Student: What is the target, and where is its binding site?

Tutor: It is an Hpt domain-containing protein, possibly just one domain of it. The site is mostly helical, with charged side chains around a small nonpolar patch. Every complex we discuss is a computed model, and every binding outcome is a prediction rather than a measurement.

Student: Here is the target: MQDISPTVDFPYLEGFAAGDFVVIDAVLGLFCEQAQIWMALLETDGDQWIDAVHTIKGAARGIGAFPLGEACERAEAVGPAGIGAVRRALDAALLEVEAYRQGLAVRQA

And the starting antibody Fv: VH: QVQLQQSGAELVRPGTSVKVSCKASGYTFTDYFMEWIKQRPGQGLEWIGVIDPEDGRANYNEKFRVKATLTADKSSSTAYMQLSSLTSDDSAVYFCARDILDYWGQGTLVTVSA VL: DIVMTQAAPSVPVTPGESVSISCRSSKSVVNDGGENLLFWFLQRPGQSPQVLIYRASNRFSGVPDRFSGSGSGTAFTLRISRVEAEDVGVYYCMQSIQGPYTFGSGTRLEIK

Backbone model:
């Protein structure tokens, strides 16, 4: 049971990318673009949320958004009851990613 | 200090409904799913379903989808389970449990008597 | 539904000795991260179940280290060393990889 995980573990992502901030920004940019599609899929009736949740899980773990990954895994197990938690965790991760990317754009030299 | 306090035993007639409560304390009620489990003598433990207290979304074991209705009241930190159209097969102890079942209520005995 | 099988309905034990309780699942309970979403619970007489082990091998807070879990995939074991009188009860395994969550039928630990 994890108890103190950051919404996005940017040191994890930085280590994975060997500190290449161009690569990091590109990966995070793709996440932001896909998040809009994912939010819409989570709102749809039927089974589309299932595939979306699976996809979000992989993306979340790839950028170090481990609480979002956990929410996705719970939703895969508990079904539609878990969709709300996924949406809230995705919103939180997106806010953190956008703030981090803004910091990269300023080039805090 | 996490505590789940369930309502008392119920003796009810077939065809009626009963509502069991589960009051949470010692943690932020809306941060964790609440789960419900049935235990009949000799039948072991059965998962009934789960609710997200933050938004009221619930999901059920298909076996209980028509039988059980889960709700939550954020203002009182209380989860509820209503069992409808009661039969003798519904006689059991019912537990609420937090999230990944790390904390359990004390159980509520429901007896359906003809 | 994933079927959880505890083949032994009871196991006798002499106080101070060790015992192992087995659990098998009809399907792998391993998640994408390689974790086994397998839990062990103890229900003492007249009490609610309490969690002992989560993710196959991790002791829950306050659980004595004489309880240990092992196994992976579809086969799991709970080991209790130096059994004490307070360990009497029914032990259940449970999977949480897939809804509905399902439990084994239980194994009663008996002092002989």
């Amino acid at each position: 049971m994890q108890d103190i995980s950051p919404t996005v573990d940017f040191p994890y992502l930085e280590g994975f990318a060997a500190g290449d901030f161009v690569v990091i920004d590109a990966v995070l940019g793709l996440f932001c673009e896909q998040a809009q599609i994912w939010m819409a899929l989570l709102e749809t009736d039927g089974d589309q949320w299932i595939d979306a949740v699976h996809t979000i899980k992989g993306a979340a773990r790839g950028i170090g958004a481990f609480p979002l990954g956990e929410a996705c895994e719970r939703a895969e197990a508990v079904g539609p009851a878990g969709i709300g938690a996924v949406r809230r965790a995705l919103d939180a991760a997106l806010l953190e990613v956008e703030a981090y990317r803004q910091g990269l754009a300023v080039r805090q030299a | 200090q996490v505590q789940l306090q369930q309502s008392g035993a119920e003796l009810v007639r077939p065809g009626t409904s009963v509502k069991v409560s589960c009051k949470a304390s010692g943690y932020t009620f809306t941060d964790y799913f609440m789960e419900w489990i049935k235990q009949r003598p000799g039948q072991g433990l059965e998962w009934i379903g789960v609710i997200d207290p933050e938004d009221g979304r619930a999901n059920y074991n298909e076996k209980f989808r028509v039988k059980a209705t889960l709700t939550a009241d954020k203002s009182s930190s209380t989860a509820y389970m209503q069992l409808s159209s009661l039969t003798s097969d519904d006689s059991a102890v019912y537990f609420c449990a937090r999230d990944i079942l790390d904390y359990w209520g004390q159980g509520t005995l429901v007896t359906v008597s003809a | 539904d994933i079927v959880m099988t505890q083949a032994a309905p009871s196991v006798p034990v002499t106080p101070g000795e060790s015992v192992s309780i087995s659990c098998r699942s009809s399907k792998s309970v391993v998640n994408d991260g390689g974790e086994n979403l397998l839990f062990w619970f103890l229900q003492r007489p007249g009490q609610s179940p309490q969690v002992l082990i989560y993710r196959a091998s991790n002791r829950f807070s306050g659980v004595p280290d004489r309880f240990s879990g092992s196994g992976s995939g579809t086969a799991f074991t709970l080991r209790i060393s130096r059994v004490e009188a307070e360990d009497v009860g029914v032990y259940y395994c449970m999977q949480s990889i897939q809804g509905p969550y399902t439990f084994g039928s239980g194994t009663r630990l008996e002092i002989k």

How do they meet?

Tutor: Numbering is sequential along each chain. Antibody residues carry VH or VL, and the rest belong to the target. VH carboxylates pair with Arg74 and Arg88, while VH Val50 and VH Asn59 rest against Val78. The VL loops reach Lys57, Glu70, Glu73 and Ala77. This design is our reference until a candidate beats it.

Student: VH Glu35 forms a salt bridge with Arg74, and VH Glu54 lies against Arg88. If the reference acquires VH Glu35Phe and VH Glu54Asp, which way would binding move?

Tutor: Probably nowhere; the prediction stays flat, so neither is kept. VH Phe35 trades Arg74 for Val78, and VH Asp54 takes over a bridge to Arg88 from VH Asp55. The gains and losses may cancel.

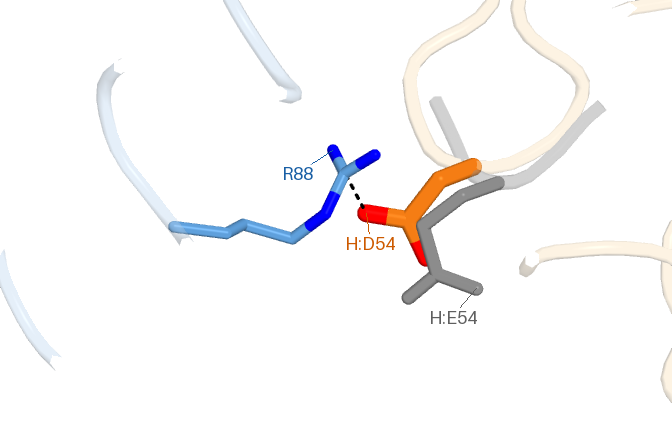
VH Glu54Asp beside Arg88, with the old side chain gray, the new one orange and the target blue. The close-ups each come from a single predicted structure, whose polar contacts are dashed; some don't hold up in repeat predictions, and the text doesn't count them.

Student: VH Ala58 grazes Ala81, VH Asp99 pairs with Arg74, and VL Asn31 hydrogen-bonds to Glu73. Tighter or looser binding after VH Ala58Met, VH Asp99Phe and VL Asn31Lys?

Tutor: Much looser, by prediction. No reliable binding arrangement emerges, so the new contacts are unknown. Replacing two small polar partners with larger residues may spoil the fit.

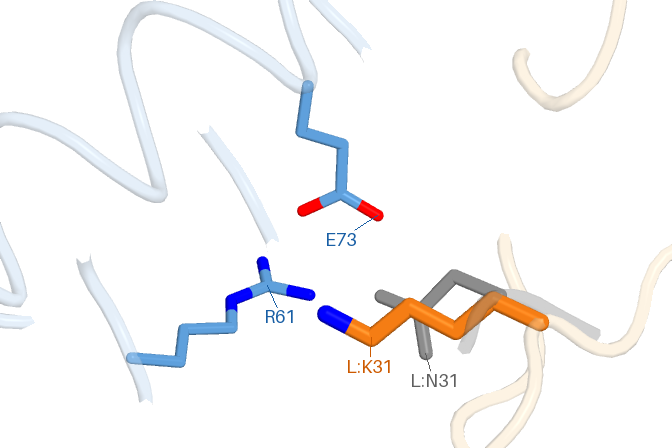
VL Asn31Lys, overlaid on the reference pose near Arg61 and Glu73.

Student: VH Phe33 lies against Arg74, Gly82 and Ala85, and VL Arg55 pairs with Glu70. Is the candidate with VH Phe33Leu and VL Arg55His a poorer binder?

Tutor: No, it is predicted to bind better and becomes the reference. VH Leu33 only brushes the target, and VL His55 has no stable contact. Two VH salt bridges also disappear, but VH Trp47 reaches Val78 and VH Asn59 bonds to the Ala81 backbone. Smaller side chains may let the surfaces settle differently.

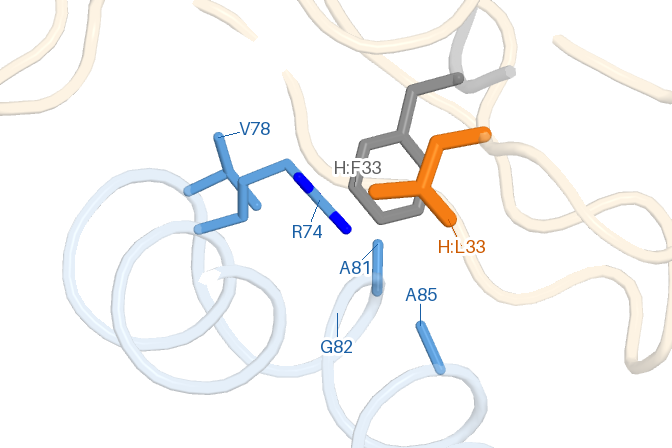
VH Phe33Leu among Arg74, Ala81, Gly82 and Ala85.

Student: VH Arg98 has no lasting contact, VL Asp32 pairs with Lys57 and Arg61, and VL Gly99 shares a backbone hydrogen bond with Ala77. Do VH Arg98Lys, VL Asp32Trp and VL Gly99Ile weaken or strengthen the association?

Tutor: They weaken it greatly in the model, leaving no trustworthy complex. Tryptophan cannot form the aspartate's salt bridges, which plausibly contributes.

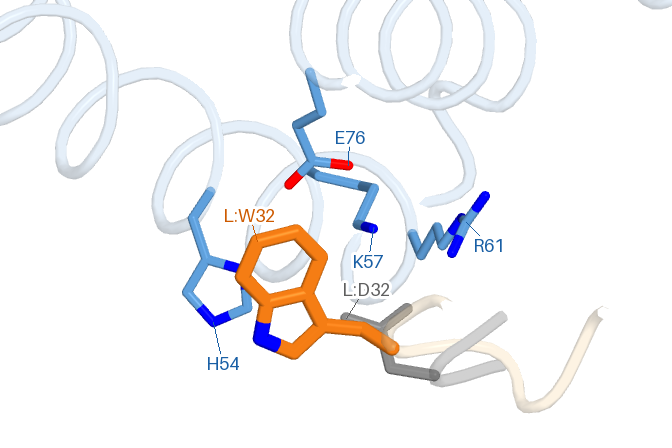
VL Asp32Trp near His54, Lys57, Arg61 and Glu76.

Student: VH Ile100 touches Met1 and Arg74, VL Leu37 touches Glu73, and VL Phe60 touches Met1. Is it true that VH Ile100Leu, VL Leu37Arg and VL Phe60Glu would leave binding unaffected?

Tutor: No, predicted binding rises, and all three join the reference. VL Arg37 pairs with Glu70 and Glu73, despite the positive Arg61 nearby. VL Glu60 adds a hydrogen bond to the Met1 backbone, and VH Leu100 stays against Arg74. Better charge matching is a likely reason, though no mutation is isolated.

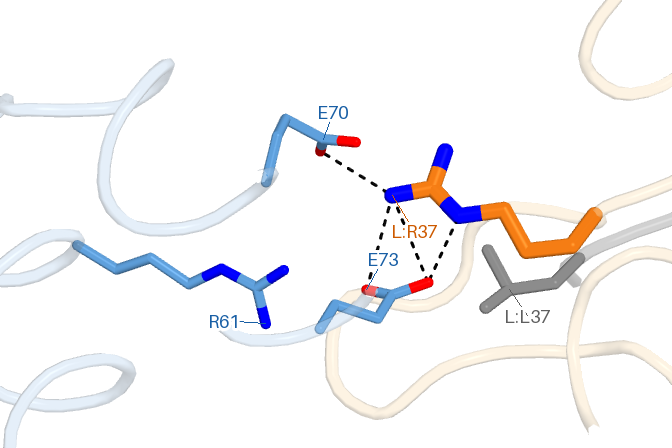
VL Leu37Arg near Arg61, Glu70 and Glu73.

Student: VH Leu33 now rests on Arg74, VL Glu60 holds Met1, and VL Ser61 has no regular partner. Would VH Leu33Tyr, VL Glu60Lys and VL Ser61Asn make binding worse or better?

Tutor: Worse, according to the prediction. VH Tyr33 touches Arg74 and Gly82, while neither new VL residue engages the target. The ring may undo the fit gained earlier, or releasing Met1 may contribute.

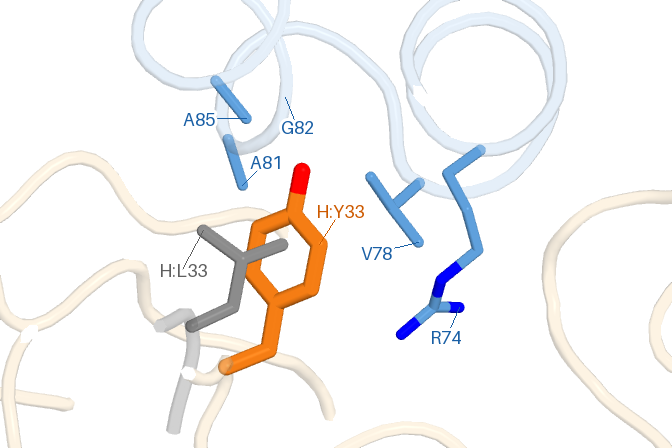
VH Leu33Tyr near Arg74, Val78 and Gly82.

Student: VL Tyr54, in the framework, lies against Met1 and Gln2, and VL Gly99 bonds to Ala77. If the reference acquires VL Tyr54Val and VL Gly99Leu, where would binding go?

Tutor: Downward, the model suggests. VL Val54 loses both contacts, and VL Leu99 exchanges the backbone bond for contact with Val78. That packing may be too little compensation.

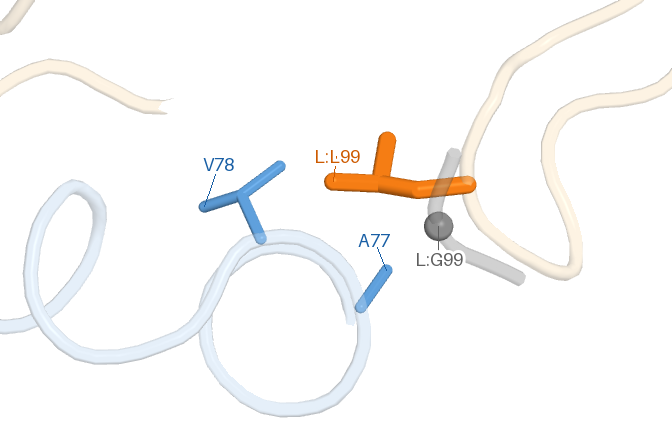
VL Gly99Leu beside Ala77 and Val78.

Student: VH Asp31 skims Arg88, VL Glu35 sits near the similarly charged Glu70, and VL Tyr54 touches Met1 and Gln2. Tighter or looser after VH Asp31Asn, VL Glu35Asp and VL Tyr54Lys?

Tutor: Neither, really, as computed, so the reference stands. None of the new residues keeps a contact, and VL Glu60 releases Met1. Either the target's N terminus matters little, or reduced repulsion near Glu70 offsets the loss.

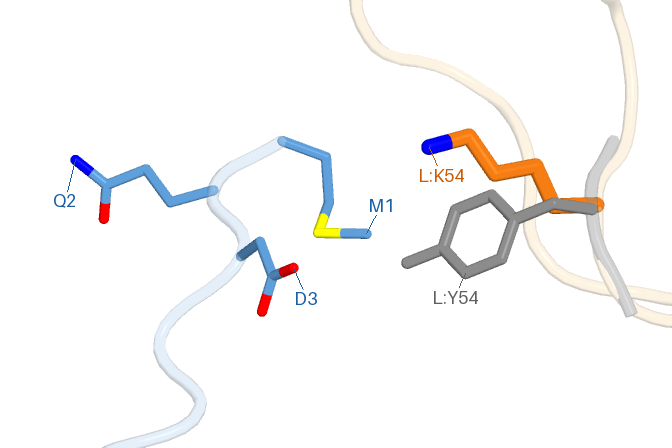
VL Tyr54Lys near Met1, Gln2 and Asp3.

Student: VL His55 brushes Glu70, while VL Glu60 and VL Gly99 bond to Met1 and Ala77, respectively. Do VL His55Ser, VL Glu60Leu and VL Gly99Val give a poorer binder?

Tutor: No, a roughly equivalent one by prediction, and it is not adopted. VL Ser55 has no steady partner, VL Leu60 rests on Met1, and VL Val99 meets Val78. Nonpolar packing and new VH contacts may replace the two lost hydrogen bonds.

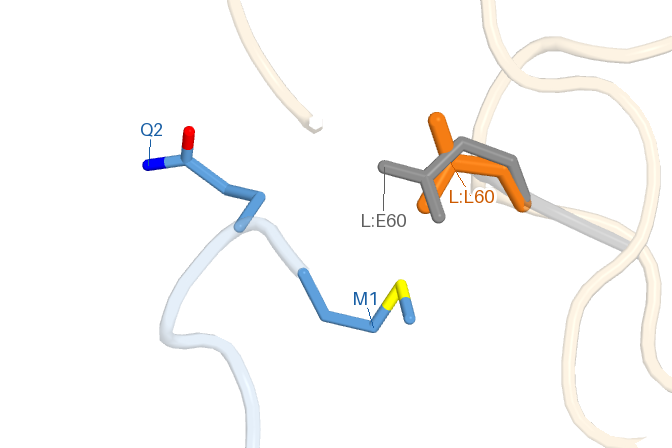
VL Glu60Leu near Met1 and Gln2, with the reference overlaid on the candidate's pose.

Student: VH Leu33 touches Arg74, VL Arg37 pairs with Glu70 and Glu73, and VL Tyr101 lies against Val78. Do VH Leu33Ile, VL Arg37Asn and VL Tyr101Trp weaken or strengthen the association?

Tutor: They are predicted to weaken it sharply. VH Ile33 makes only glancing contact, and VL Asn37 offers a hydrogen bond to Glu73 in place of the salt bridges. VL Trp101 reaches both Arg74 and Val78, but that apparently cannot make up for the lost charge pairing.

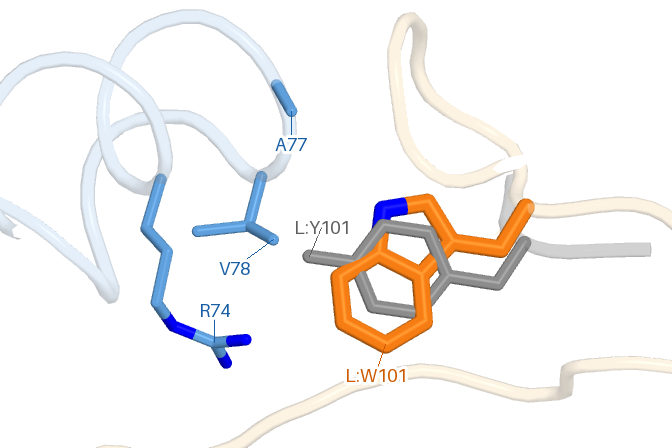
VL Tyr101Trp near Arg74, Ala77 and Val78.

Student: VH Asp52 pairs with Arg88, VH Asp99 pairs with Arg74, and VL Tyr101 touches Val78. Would VH Asp52Gly, VH Asp99Gly and VL Tyr101Val leave binding unaffected?

Tutor: No, binding is expected to drop. The smaller replacements at most brush the target. VH Asp31 picks up Arg88, which may soften the loss.

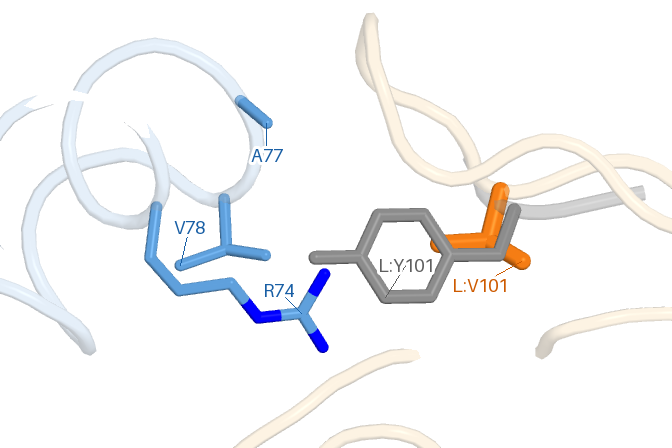
VL Tyr101Val near Arg74, Ala77 and Val78.

Student: VH Val50 and VL Tyr101 both press against Val78. Would VH Val50Tyr and VL Tyr101Thr make binding worse or better?

Tutor: Far worse in the prediction, with no dependable placement on the target. Adding bulk on one side of Val78 and removing it on another may distort the pocket around it.

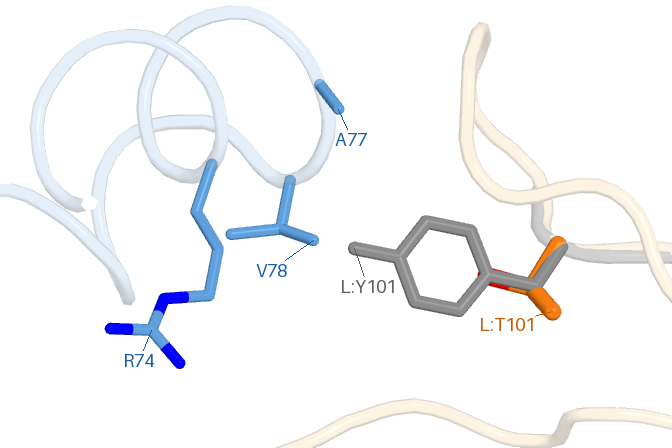
VL Tyr101Thr, overlaid on the reference pose near Arg74, Ala77 and Val78.

Student: In this reference, VH Glu54 pairs with Arg88, VH Asp99 pairs with Arg74, and VL Gly33 grazes Arg61. With VH Glu54Asp, VH Asp99Asn and VL Gly33Ala, which way would binding move?

Tutor: Upward, the model predicts, and this becomes the reference. VH Asp54 bridges both Arg87 and Arg88, and VH Asn59 regains its bond to the Ala81 backbone. VH Asn99 only brushes Arg74, and VL Ala33 still grazes Arg61. The gains may outweigh the lost Arg74 bridge, but VH Glu54Asp also appeared in a neutral candidate, so it cannot take sole credit.

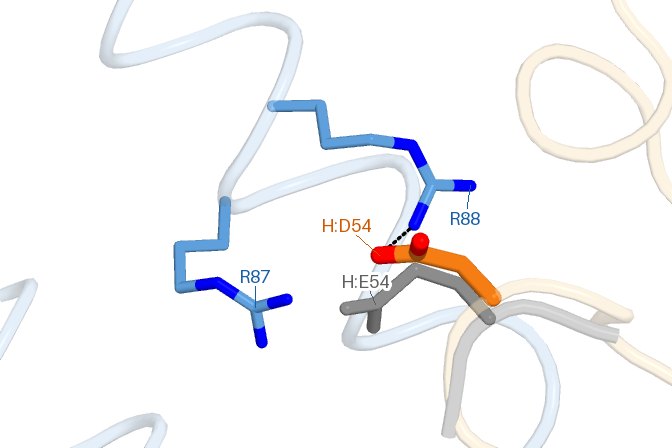
VH Glu54Asp beside Arg87 and Arg88.

Student: VH Arg57 lies over Pro80 and Ala81, near the positive Arg87, and VL Glu60 holds Met1. Tighter or looser after VH Arg57Lys and VL Glu60Gly?

Tutor: Looser, as modelled. VH Lys57 scarcely reaches Pro80 and Ala81, and VL Gly60 leaves Met1. Lysine preserves the charge, so any cost from that mutation probably reflects poorer packing.

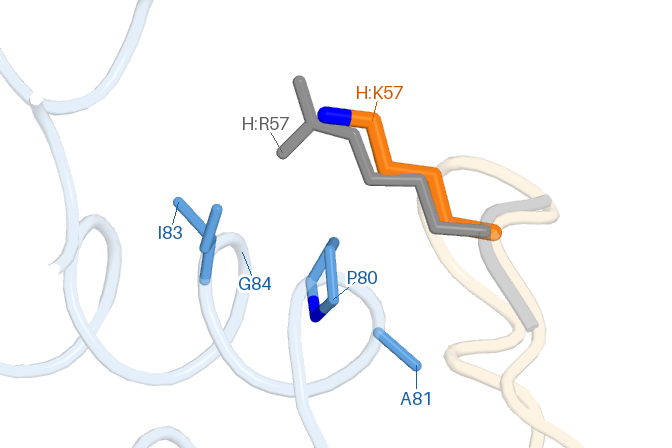
VH Arg57Lys near Pro80, Ala81, Ile83 and Gly84.

Student: VL Glu60 bonds to Met1, VL Gly99 bonds to Ala77, and VL Tyr101 touches Val78. Do VL Glu60Asp, VL Gly99Leu and VL Tyr101Gln give a poorer binder?

Tutor: Yes, a poorer one by prediction. VL Asp60 keeps the Met1 contacts, VL Leu99 touches Ala77 and Val78 without the backbone bond, and VL Gln101 bonds to Arg74. VH Trp47 and VH Asn59 stop packing against Val78, so disruption there is a likely cause.

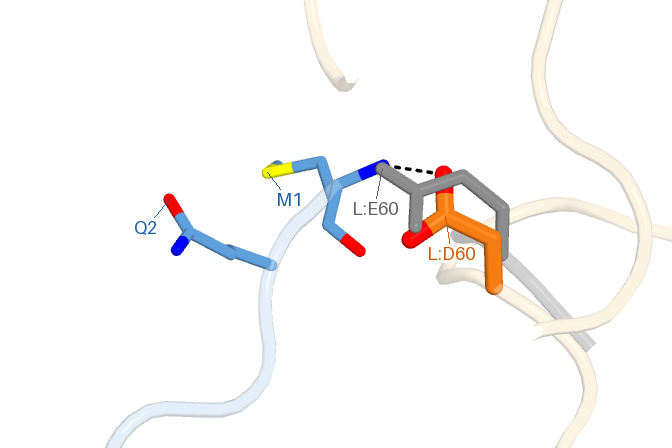
VL Glu60Asp beside Met1 and Gln2.

Student: VH Asp52 pairs with Arg88, VL Arg37 pairs with Glu73, and VL Ser96 skims Ala77. Do VH Asp52Ala, VL Arg37Gln and VL Ser96Lys weaken or strengthen the association?

Tutor: They weaken it severely in the model, and no credible arrangement remains to inspect. Removing a salt bridge from each chain could explain that, as could crowding by the lysine.

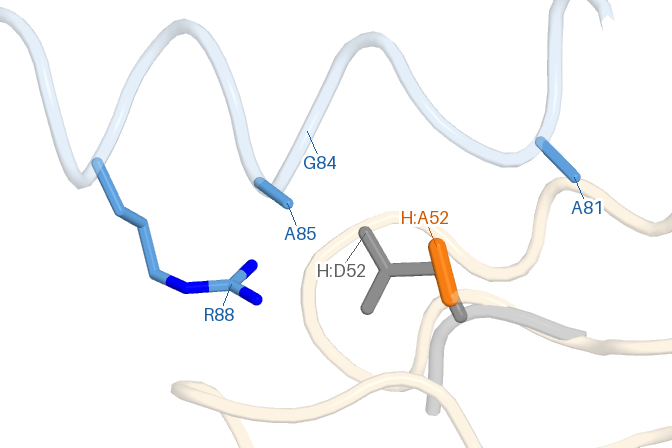
VH Asp52Ala near Ala81, Gly84, Ala85 and Arg88.

Student: VL Asn31 and VL Arg37 both engage Glu73, and VL Gly99 bonds to Ala77. Is it true that VL Asn31Tyr, VL Arg37Gln and VL Gly99Phe would leave binding unaffected?

Tutor: No, predicted binding falls steeply, and the complex is too uncertain to read contacts from. Changing both partners of Glu73 while adding two rings probably disrupts the VL side of the interface.

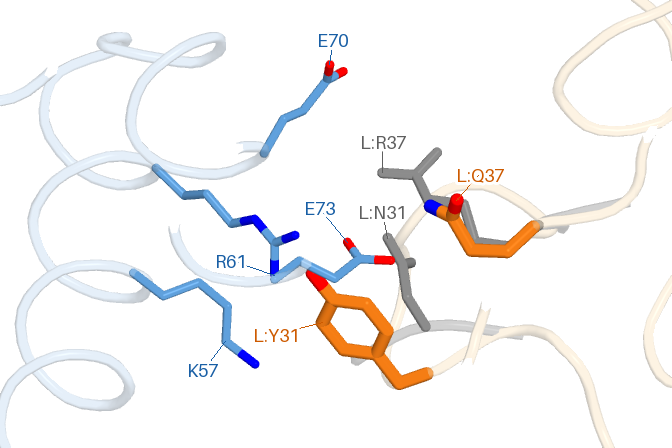
VL Asn31Tyr and VL Arg37Gln, overlaid on the reference pose near Lys57, Arg61, Glu70 and Glu73.

Student: Which design comes out best overall?

Tutor: The one carrying Phe33Leu, Glu54Asp, Asp99Asn and Ile100Leu in VH, with Gly33Ala, Leu37Arg, Arg55His and Phe60Glu in VL. It is predicted to bind far better than the start, and its interface is modelled with confidence.

Its sequence is: VH: QVQLQQSGAELVRPGTSVKVSCKASGYTFTDYLMEWIKQRPGQGLEWIGVIDPDDGRANYNEKFRVKATLTADKSSSTAYMQLSSLTSDDSAVYFCARNLLDYWGQGTLVTVSA VL: DIVMTQAAPSVPVTPGESVSISCRSSKSVVNDAGENRLFWFLQRPGQSPQVLIYHASNRESGVPDRFSGSGSGTAFTLRISRVEAEDVGVYYCMQSIQGPYTFGSGTRLEIK

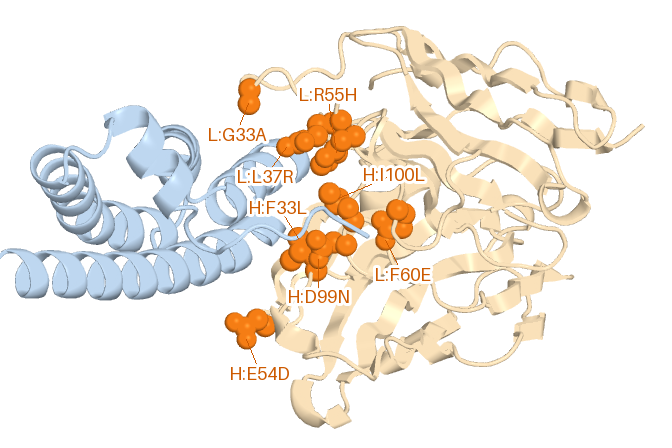
The whole final complex, with the target pale blue, the binder pale orange and side chains that differ from the start as orange spheres.

Student: So what does this target want from a binder?

Tutor: The mutations came in groups, so individual roles are inferences. The predictions favor matched charges: VH Asp52 and VH Asp54 facing Arg88, with the latter also reaching Arg87, VL Asp32 facing Lys57 and Arg61, and VL Arg37 joining the polar VL Asn31 at Glu73.

They also favor a snug, largely nonpolar pocket for Val78, built from VH Trp47, VH Val50 and VL Tyr101. Beside it, VH Asn59 bonds to the target backbone and VH Arg57 covers Pro80 and Ala81. Near Arg74, designs with VH Leu33 fare better than those with a ring there, and a salt bridge appears dispensable. Contacts with Met1 also seem negotiable.

The predictions argue against removing the charge from VH Asp52, VL Asp32 or VL Arg37, replacing VL Tyr101, or enlarging VL Asn31. They also favor keeping VL Gly99 for its backbone bond to Ala77: valine is tolerated in one combination, but every candidate with something larger there is predicted to bind worse.